# Designing a minibinder against DNA-binding protein HU

Target, HU from the Terrabacteria group: MNKAEIITAIADELMLTKRSVEEIINLFCDTVIETLAKGEEVKLTGFGTFQTRERKERRGVSPQTGAEIVIPSGRTIVFKPSKLLKEKVQ

Starting binder: SDEERRRRAIEAVAELIILLALASDKGKEKAFRIFKRVMKEAGFEVDADDDEFRAWFEEMIERYRRRGQ

In silico complex, binder last:
């Protein structure tokens, strides 16, 4: 199920226009993006938590040259499901 | 009833929009426009001009800010 299909299902259920539902969903997504970019979490009680995790700089080996290279530090995005979500999916 | 369930769902959507406006200063104006459109589509008509409607929106935001603290 993609974003367009989700929008249609919600619009039909709530008898709202697809445009209004799309705008709500876009606002939600943009809010999550902005919050994570600040290093803050997005916790949806009963569903899960979006968060970032630091990835430390490490050393690797170039597959082309065989020489040691530095893999720079970065940030990864993770989703931690709530207990309720895990139980519902089992 | 179906009408009552829909009204409750619209109220929950309105609350979500308010909470999203609280979470993002940059998204607050967009949240206001969405809030107004959704409330009008749902039949929550307020006989007020845009300035009065905005004052109501801002009051709801402040109310929810206090609850979250």
């Amino acid at each position: 199920m993609n974003k367009a299909e989700i929008i249609t299902a919600i619009a039909d259920e709530l008898m709202l226009t697809k445009r209004s539902v799309e705008e709500i969903i876009n606002l939600f997504c943009d809010t999550v993006i902005e919050t994570l970019a600040k290093g803050e979490e997005v916790k949806l009680t009963g569903f899960g938590t979006f968060q970032t995790r630091e990835r430390k700089e490490r050393r690797g080996v170039s597959p082309q040259t065989g020489a040691e290279i530095v893999i720079p530090s970065g940030r990864t995005i993770v989703f931690k499901p709530s207990k309720l979500l895990k139980e519902k999916v089992q | 009833s179906d009408e009552e369930r829909r009204r409750r769902a619209i109220e929950a959507v309105a609350e979500l929009i308010i909470l999203l406006a609280l979470a993002s200063d940059k998204g607050k104006e967009k949240a206001f426009r969405i809030f107004k459109r959704v409330m009008k589509e749902a039949g929550f008509e307020v006989d007020a001009d845009d300035d009065e409607f905005r004052a109501w929106f801002e009051e709801m935001i402040e109310r929810y800010r206090r609850r979250g603290q």

Every structure and outcome here comes from computation, not measurement.

## Design 1

Q: What do p.Leu16Tyr in binder helix 1 and p.Gly27Ile in helix 2 do?

A: The ranking holds level, and the starting binder remains the running best. Gly27 only grazes target Leu27, whereas Ile27 packs against target Asp30, Thr31 and Glu34. Tyr16 loses leucine's faint touch on target Ile24. The added contacts bring no net benefit.

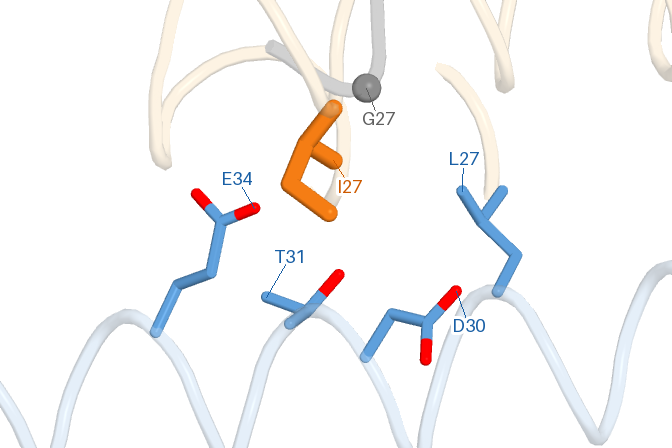
Binder p.Gly27Ile beside target Leu27, Asp30, Thr31 and Glu34, with the old side chain gray, the new orange and target residues blue. Throughout, dashed lines are the polar contacts of just the one model drawn; the text goes by what most predictions agree on, which may be fewer bonds.

## Design 2

Q: How do p.Arg6Tyr and p.Ala23Gly, both in helix 1, fare?

A: They rank far worse and are dropped, with no reliable binding position predicted. Arg6 normally hydrogen-bonds to the backbone of target Leu14 and Met15, which tyrosine may be unable to mimic. Glycine could also loosen the helix where Ala23 brushes target Thr31 and Lys38.

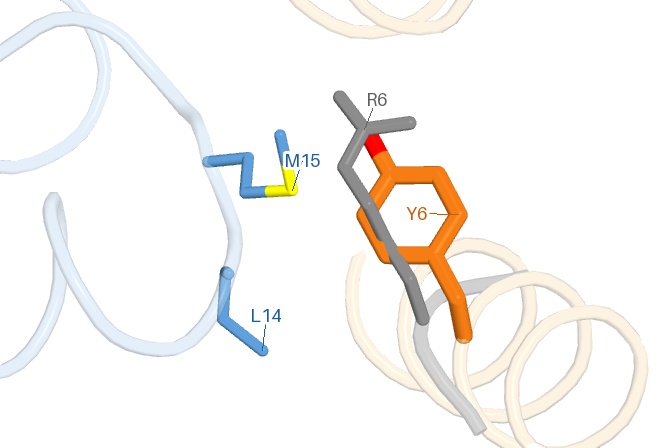
Binder p.Arg6Tyr with target Leu14 and Met15.

## Design 3

Q: What follows from p.Leu16Ile in helix 1 with p.Ser24Gly in the adjoining loop?

A: This design ranks worse and is discarded; its placement on HU is uncertain. Glycine lacks the hydroxyl through which Ser24 hydrogen-bonds to target Glu34, while branched isoleucine suits helices less than leucine. Either could contribute.

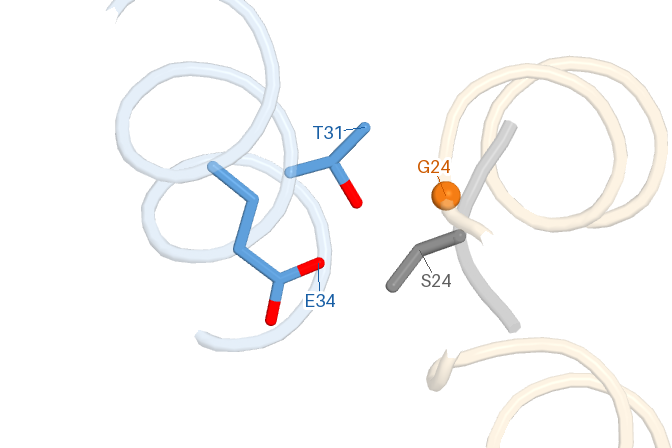
Binder p.Ser24Gly with target Thr31 and Glu34.

## Design 4

Q: What does reversing a helix 2 charge with p.Arg37Asp do?

A: The ranking barely moves, so arginine stays. Arg37 forms a salt bridge with target Glu23 but sits near positive target Arg19. Asp37 pairs with Arg19 and faces Glu23 instead, apparently trading one attraction and repulsion for another.

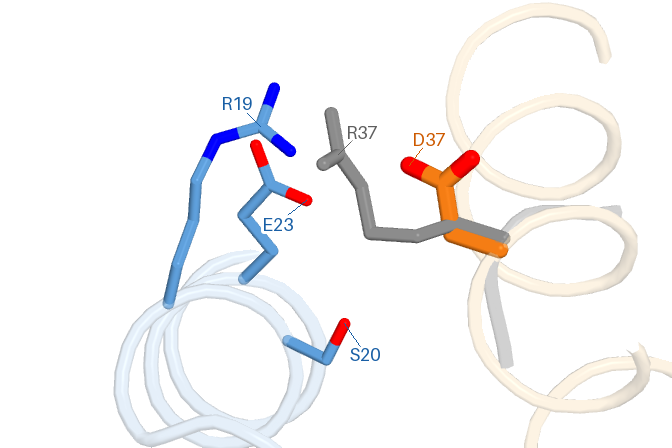
Binder p.Arg37Asp with target Arg19, Ser20 and Glu23.

## Design 5

Q: What about p.Gly27Phe with p.Arg37Gln, both in helix 2?

A: The pair ranks better and becomes the running best. Phe27 spreads across target Leu27, Asp30, Thr31 and Glu34, where glycine offered almost nothing. Neutral Gln37 sheds both arginine's salt bridge and its repulsion, just brushing target Ser20. Binder Lys26 and Arg33 gain salt bridges to target Glu34 and Glu23 respectively, while binder Ser24 loses its hydrogen bond. Neither substitution can be credited alone.

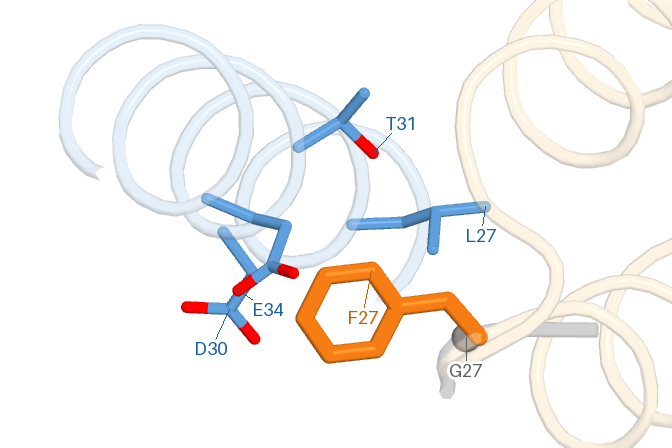
Binder p.Gly27Phe with target Leu27, Asp30, Thr31 and Glu34.

## Design 6

Q: How does helix 1 respond to p.Val13Phe and p.Leu16Phe?

A: The design ranks far worse, has no dependable predicted arrangement and is dropped. Both original residues lightly touch target Ile24, and Val13 also grazes target Leu14. Two rings may be too bulky here.

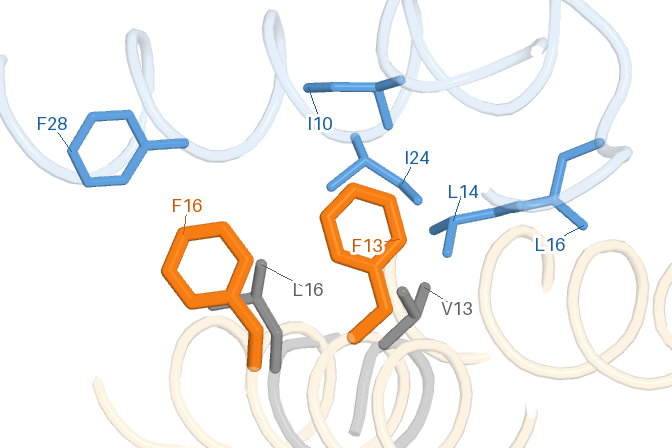
Binder p.Val13Phe and p.Leu16Phe near target Leu14, Leu16, Ile24 and Phe28.

## Design 7

Q: What happens with p.Arg6Asn and p.Leu20Asp in helix 1?

A: Ranking far worse, with no clear docking position, the pair is abandoned. Leu20 packs against target Leu27, Phe28 and Thr31, a largely hydrophobic patch where burying aspartate is probably costly. Short asparagine may also miss the backbone of target Leu14, which Arg6 reaches.

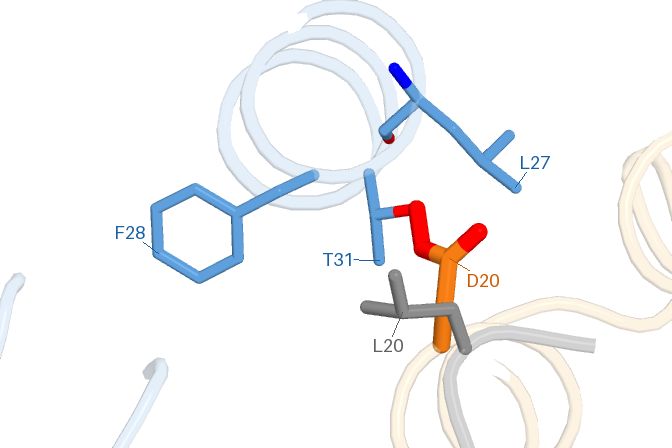
Binder p.Leu20Asp with target Leu27, Phe28 and Thr31.

## Design 8

Q: What does p.Lys30Arg in helix 2 change?

A: It ranks better and is carried forward. Arginine preserves lysine's salt bridge with target Asp30 and adds packing against target Leu27, so its broader end plausibly serves both charged and hydrophobic neighbors. Binder Gln37 also gains a hydrogen bond to target Ser20.

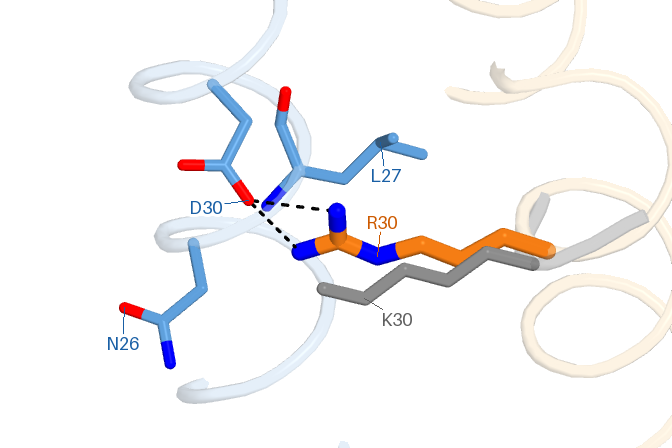
Binder p.Lys30Arg with target Asn26, Leu27 and Asp30.

## Design 9

Q: What is the effect of p.Trp56Leu in helix 3?

A: The ranking is essentially unchanged, and tryptophan stays. Neither side chain makes lasting contact with HU, which probably explains the indifference.

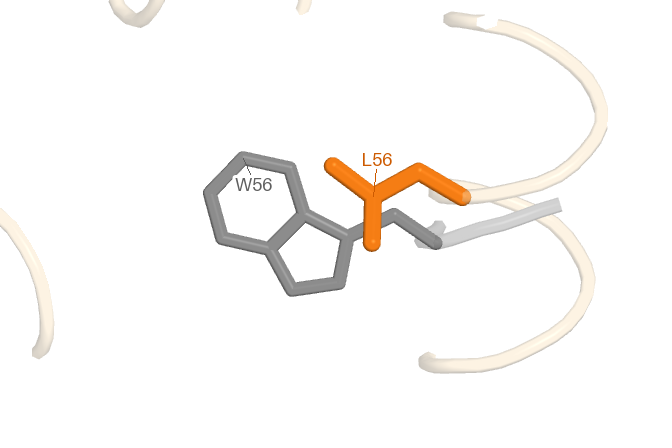
Binder p.Trp56Leu, with no target residue close enough to show.

## Design 10

Q: How do p.Ala31Val and p.Ile34Phe in helix 2 perform?

A: They rank far worse and are set aside, with the binder's placement unresolved. Ala31 skims target Leu27, and Ile34 packs against target Glu23 and Leu27. Enlarging both may crowd a close fit.

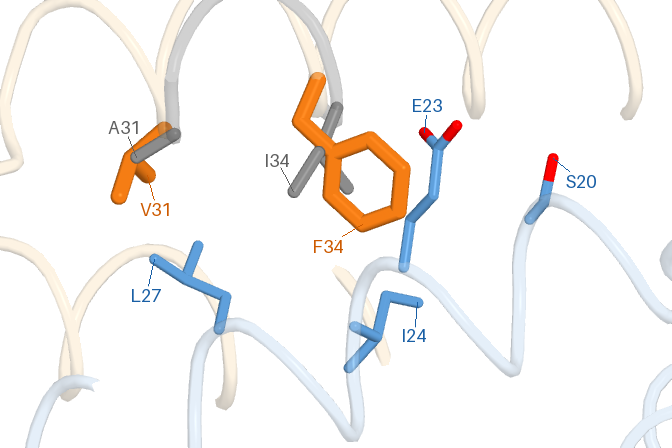
Binder p.Ala31Val and p.Ile34Phe with target Ser20, Glu23, Ile24 and Leu27.

## Design 11

Q: What comes of p.Leu20Met in helix 1?

A: Methionine ranks better and joins the running best. It covers the same target residues as leucine (Leu27, Phe28 and Thr31), perhaps fitting them more comfortably with its flexible chain. The backbone of binder Ala23 gains a hydrogen bond to target Lys38, although binder Ile17 loosens from target Ile24 and binder Gln37 loses its hydrogen bond.

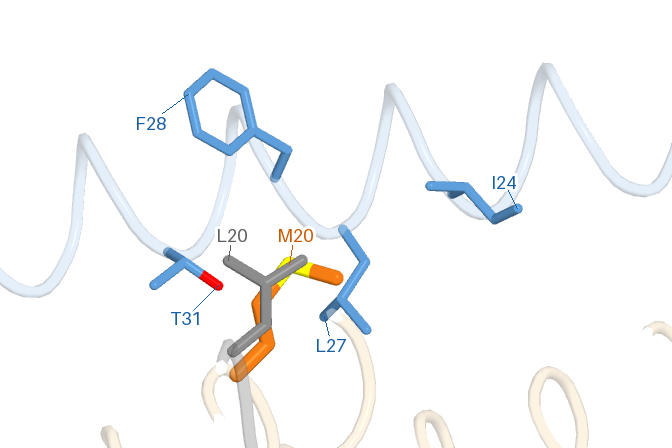
Binder p.Leu20Met with target Ile24, Leu27, Phe28 and Thr31.

## Design 12

Q: Where do p.Phe27Leu and p.Glu41Lys in helix 2 lead?

A: The result ranks far worse and is not kept. Leucine retains phenylalanine's contact partners. Lys41, however, packs against target Leu16 and forfeits glutamate's hydrogen bonds to target Thr17 and Ser20, while binder Val38 leaves target Leu16 and Ile24. Losing those bonds is a plausible cause, though the substitutions are not tested separately.

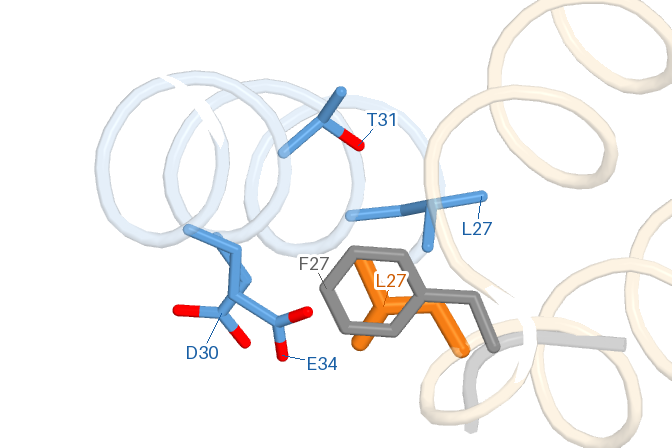
Binder p.Phe27Leu with target Leu27, Asp30, Thr31 and Glu34.

## Design 13

Q: What do p.Ile17Asp in helix 1 and p.Arg33His in helix 2 bring?

A: This combination ranks far worse and is discarded. Ile17 lightly touches target Ile24, whereas Asp17 grazes target Leu27, placing a charge in hydrophobic surroundings that probably disfavor it. Neither residue at binder position 33 holds a steady contact here.

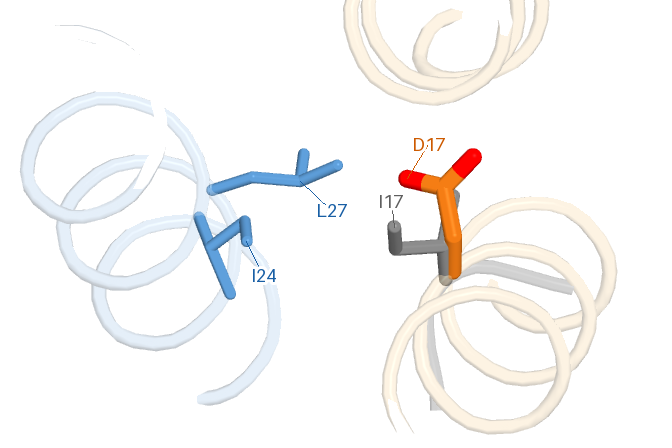
Binder p.Ile17Asp with target Ile24 and Leu27.

## Design 14

Q: How does p.Glu62Arg in helix 3 compare?

A: It ranks about level and is not adopted. Neither residue engages HU steadily, and a new salt bridge between binder Arg5 and target Glu13 brings no evident advantage.

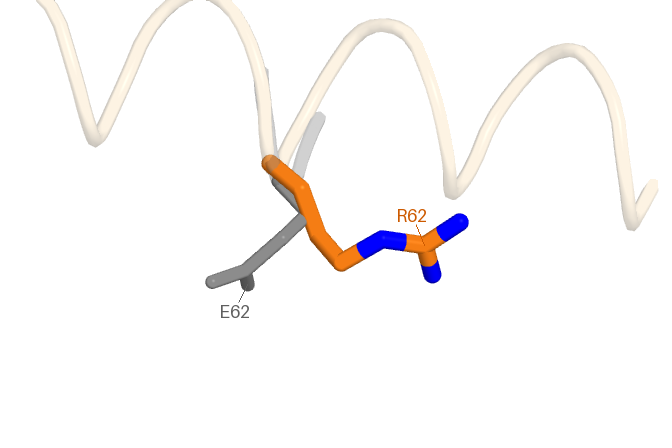
Binder p.Glu62Arg, with no target residue in range.

## Design 15

Q: What does p.Ile17Phe do in helix 1?

A: It ranks far worse, so isoleucine stays. The ring turns a light touch into packing against target Ile24 and Leu27, but binder Ile10 loses its hold on target Leu16. The extra bulk may push the helix out of position.

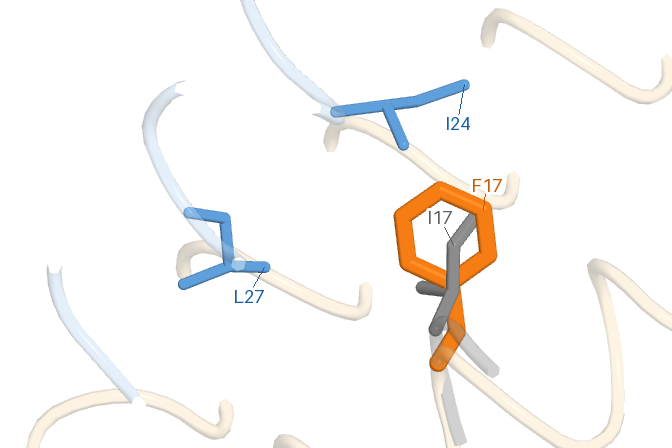
Binder p.Ile17Phe with target Ile24 and Leu27.

## Design 16

Q: What results from p.Leu19Gln in helix 1 with p.Ser24Val in the loop?

A: Together they rank better, and both enter the running best. Ser24 by now only brushes target Glu34 and Lys38, while valine's methyl groups pack against target Thr31 and Glu34. Binder position 19 makes no lasting contact either way. Valine seems the likelier contributor, but is not tested alone.

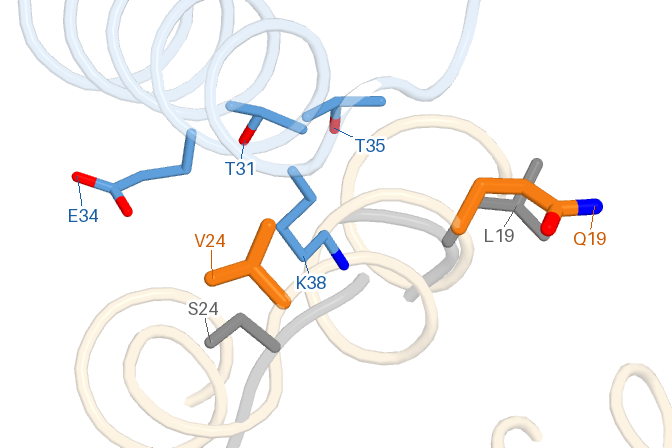
Binder p.Ser24Val and p.Leu19Gln with target Thr31, Glu34, Thr35 and Lys38.

## Design 17

Q: How do p.Phe53Leu and p.Ile61Val in helix 3 fare?

A: They make no real difference to the ranking and are left out. Both remain hydrophobic, and neither position contacts HU steadily before or after.

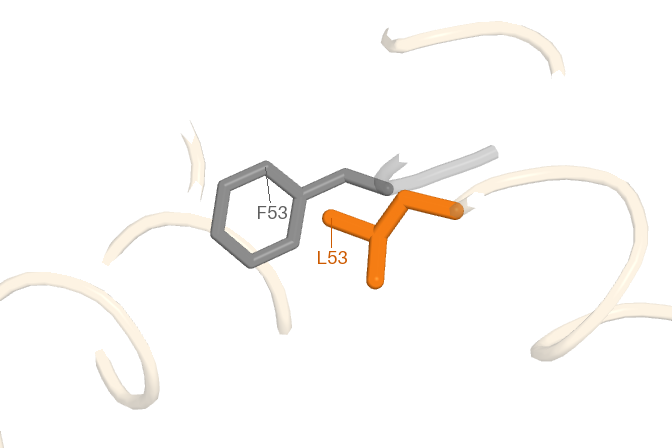
Binder p.Phe53Leu, with no target residue near enough to draw.

## Design 18

Q: What happens with p.Ala9Lys in helix 1?

A: The ranking stays about the same, so alanine remains. Ala9 grazes target Leu14; lysine packs against it and forms a salt bridge with target Glu13. These added contacts do not explain the flat result.

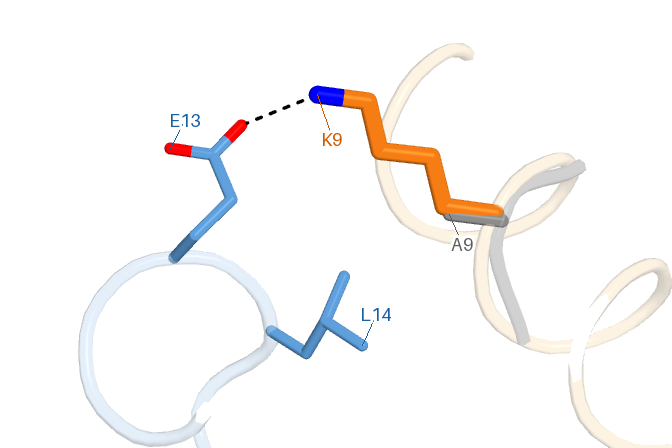
Binder p.Ala9Lys with target Glu13 and Leu14.

## What HU wants from a binder

Design 16 is the overall best, ranking far better than the start with a confidently predicted interface. It carries p.Leu19Gln, p.Leu20Met, p.Ser24Val, p.Gly27Phe, p.Lys30Arg and p.Arg37Gln.

Final binder: SDEERRRRAIEAVAELIIQMALAVDKFKERAFRIFKQVMKEAGFEVDADDDEFRAWFEEMIERYRRRGQ

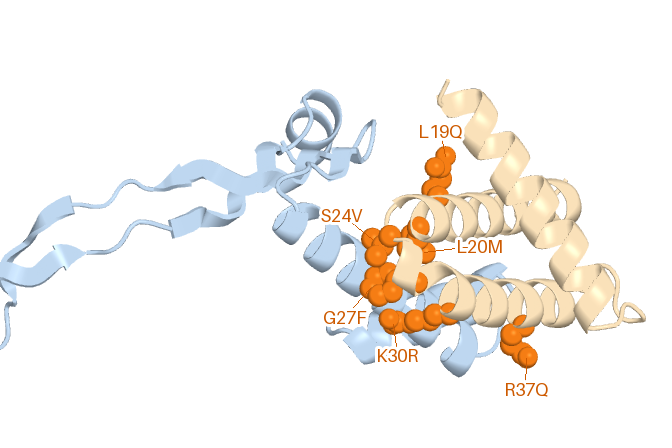
The final complex, with the target pale blue, the binder pale orange and side chains that differ from the start as orange spheres.

The predictions favor hydrophobic coverage of the target helix running through Leu27, Phe28 and Thr31. The binder supplies flexible Met20, aromatic Phe27, compact Val24 and aliphatic Ile34, while its Ile10 and Val38 cover target Leu16.

Around that patch, they favor long positive side chains facing acidic ones: binder Arg30 at target Asp30 and binder Lys26 at target Glu34. Binder Arg6 donates a hydrogen bond to the backbone of target Leu14, and binder Glu41 accepts them from target Thr17 and Ser20.

The predictions argue against extra bulk at binder position 17. Less certainly, because the substitutions come in pairs, they discourage aspartate at binder positions 17 and 20, enlargement at 13 and 16 or at 31 and 34, and replacement of Arg6 or Glu41. The helix 3 substitutions tried make little difference, and added contacts alone do not ensure a better ranking.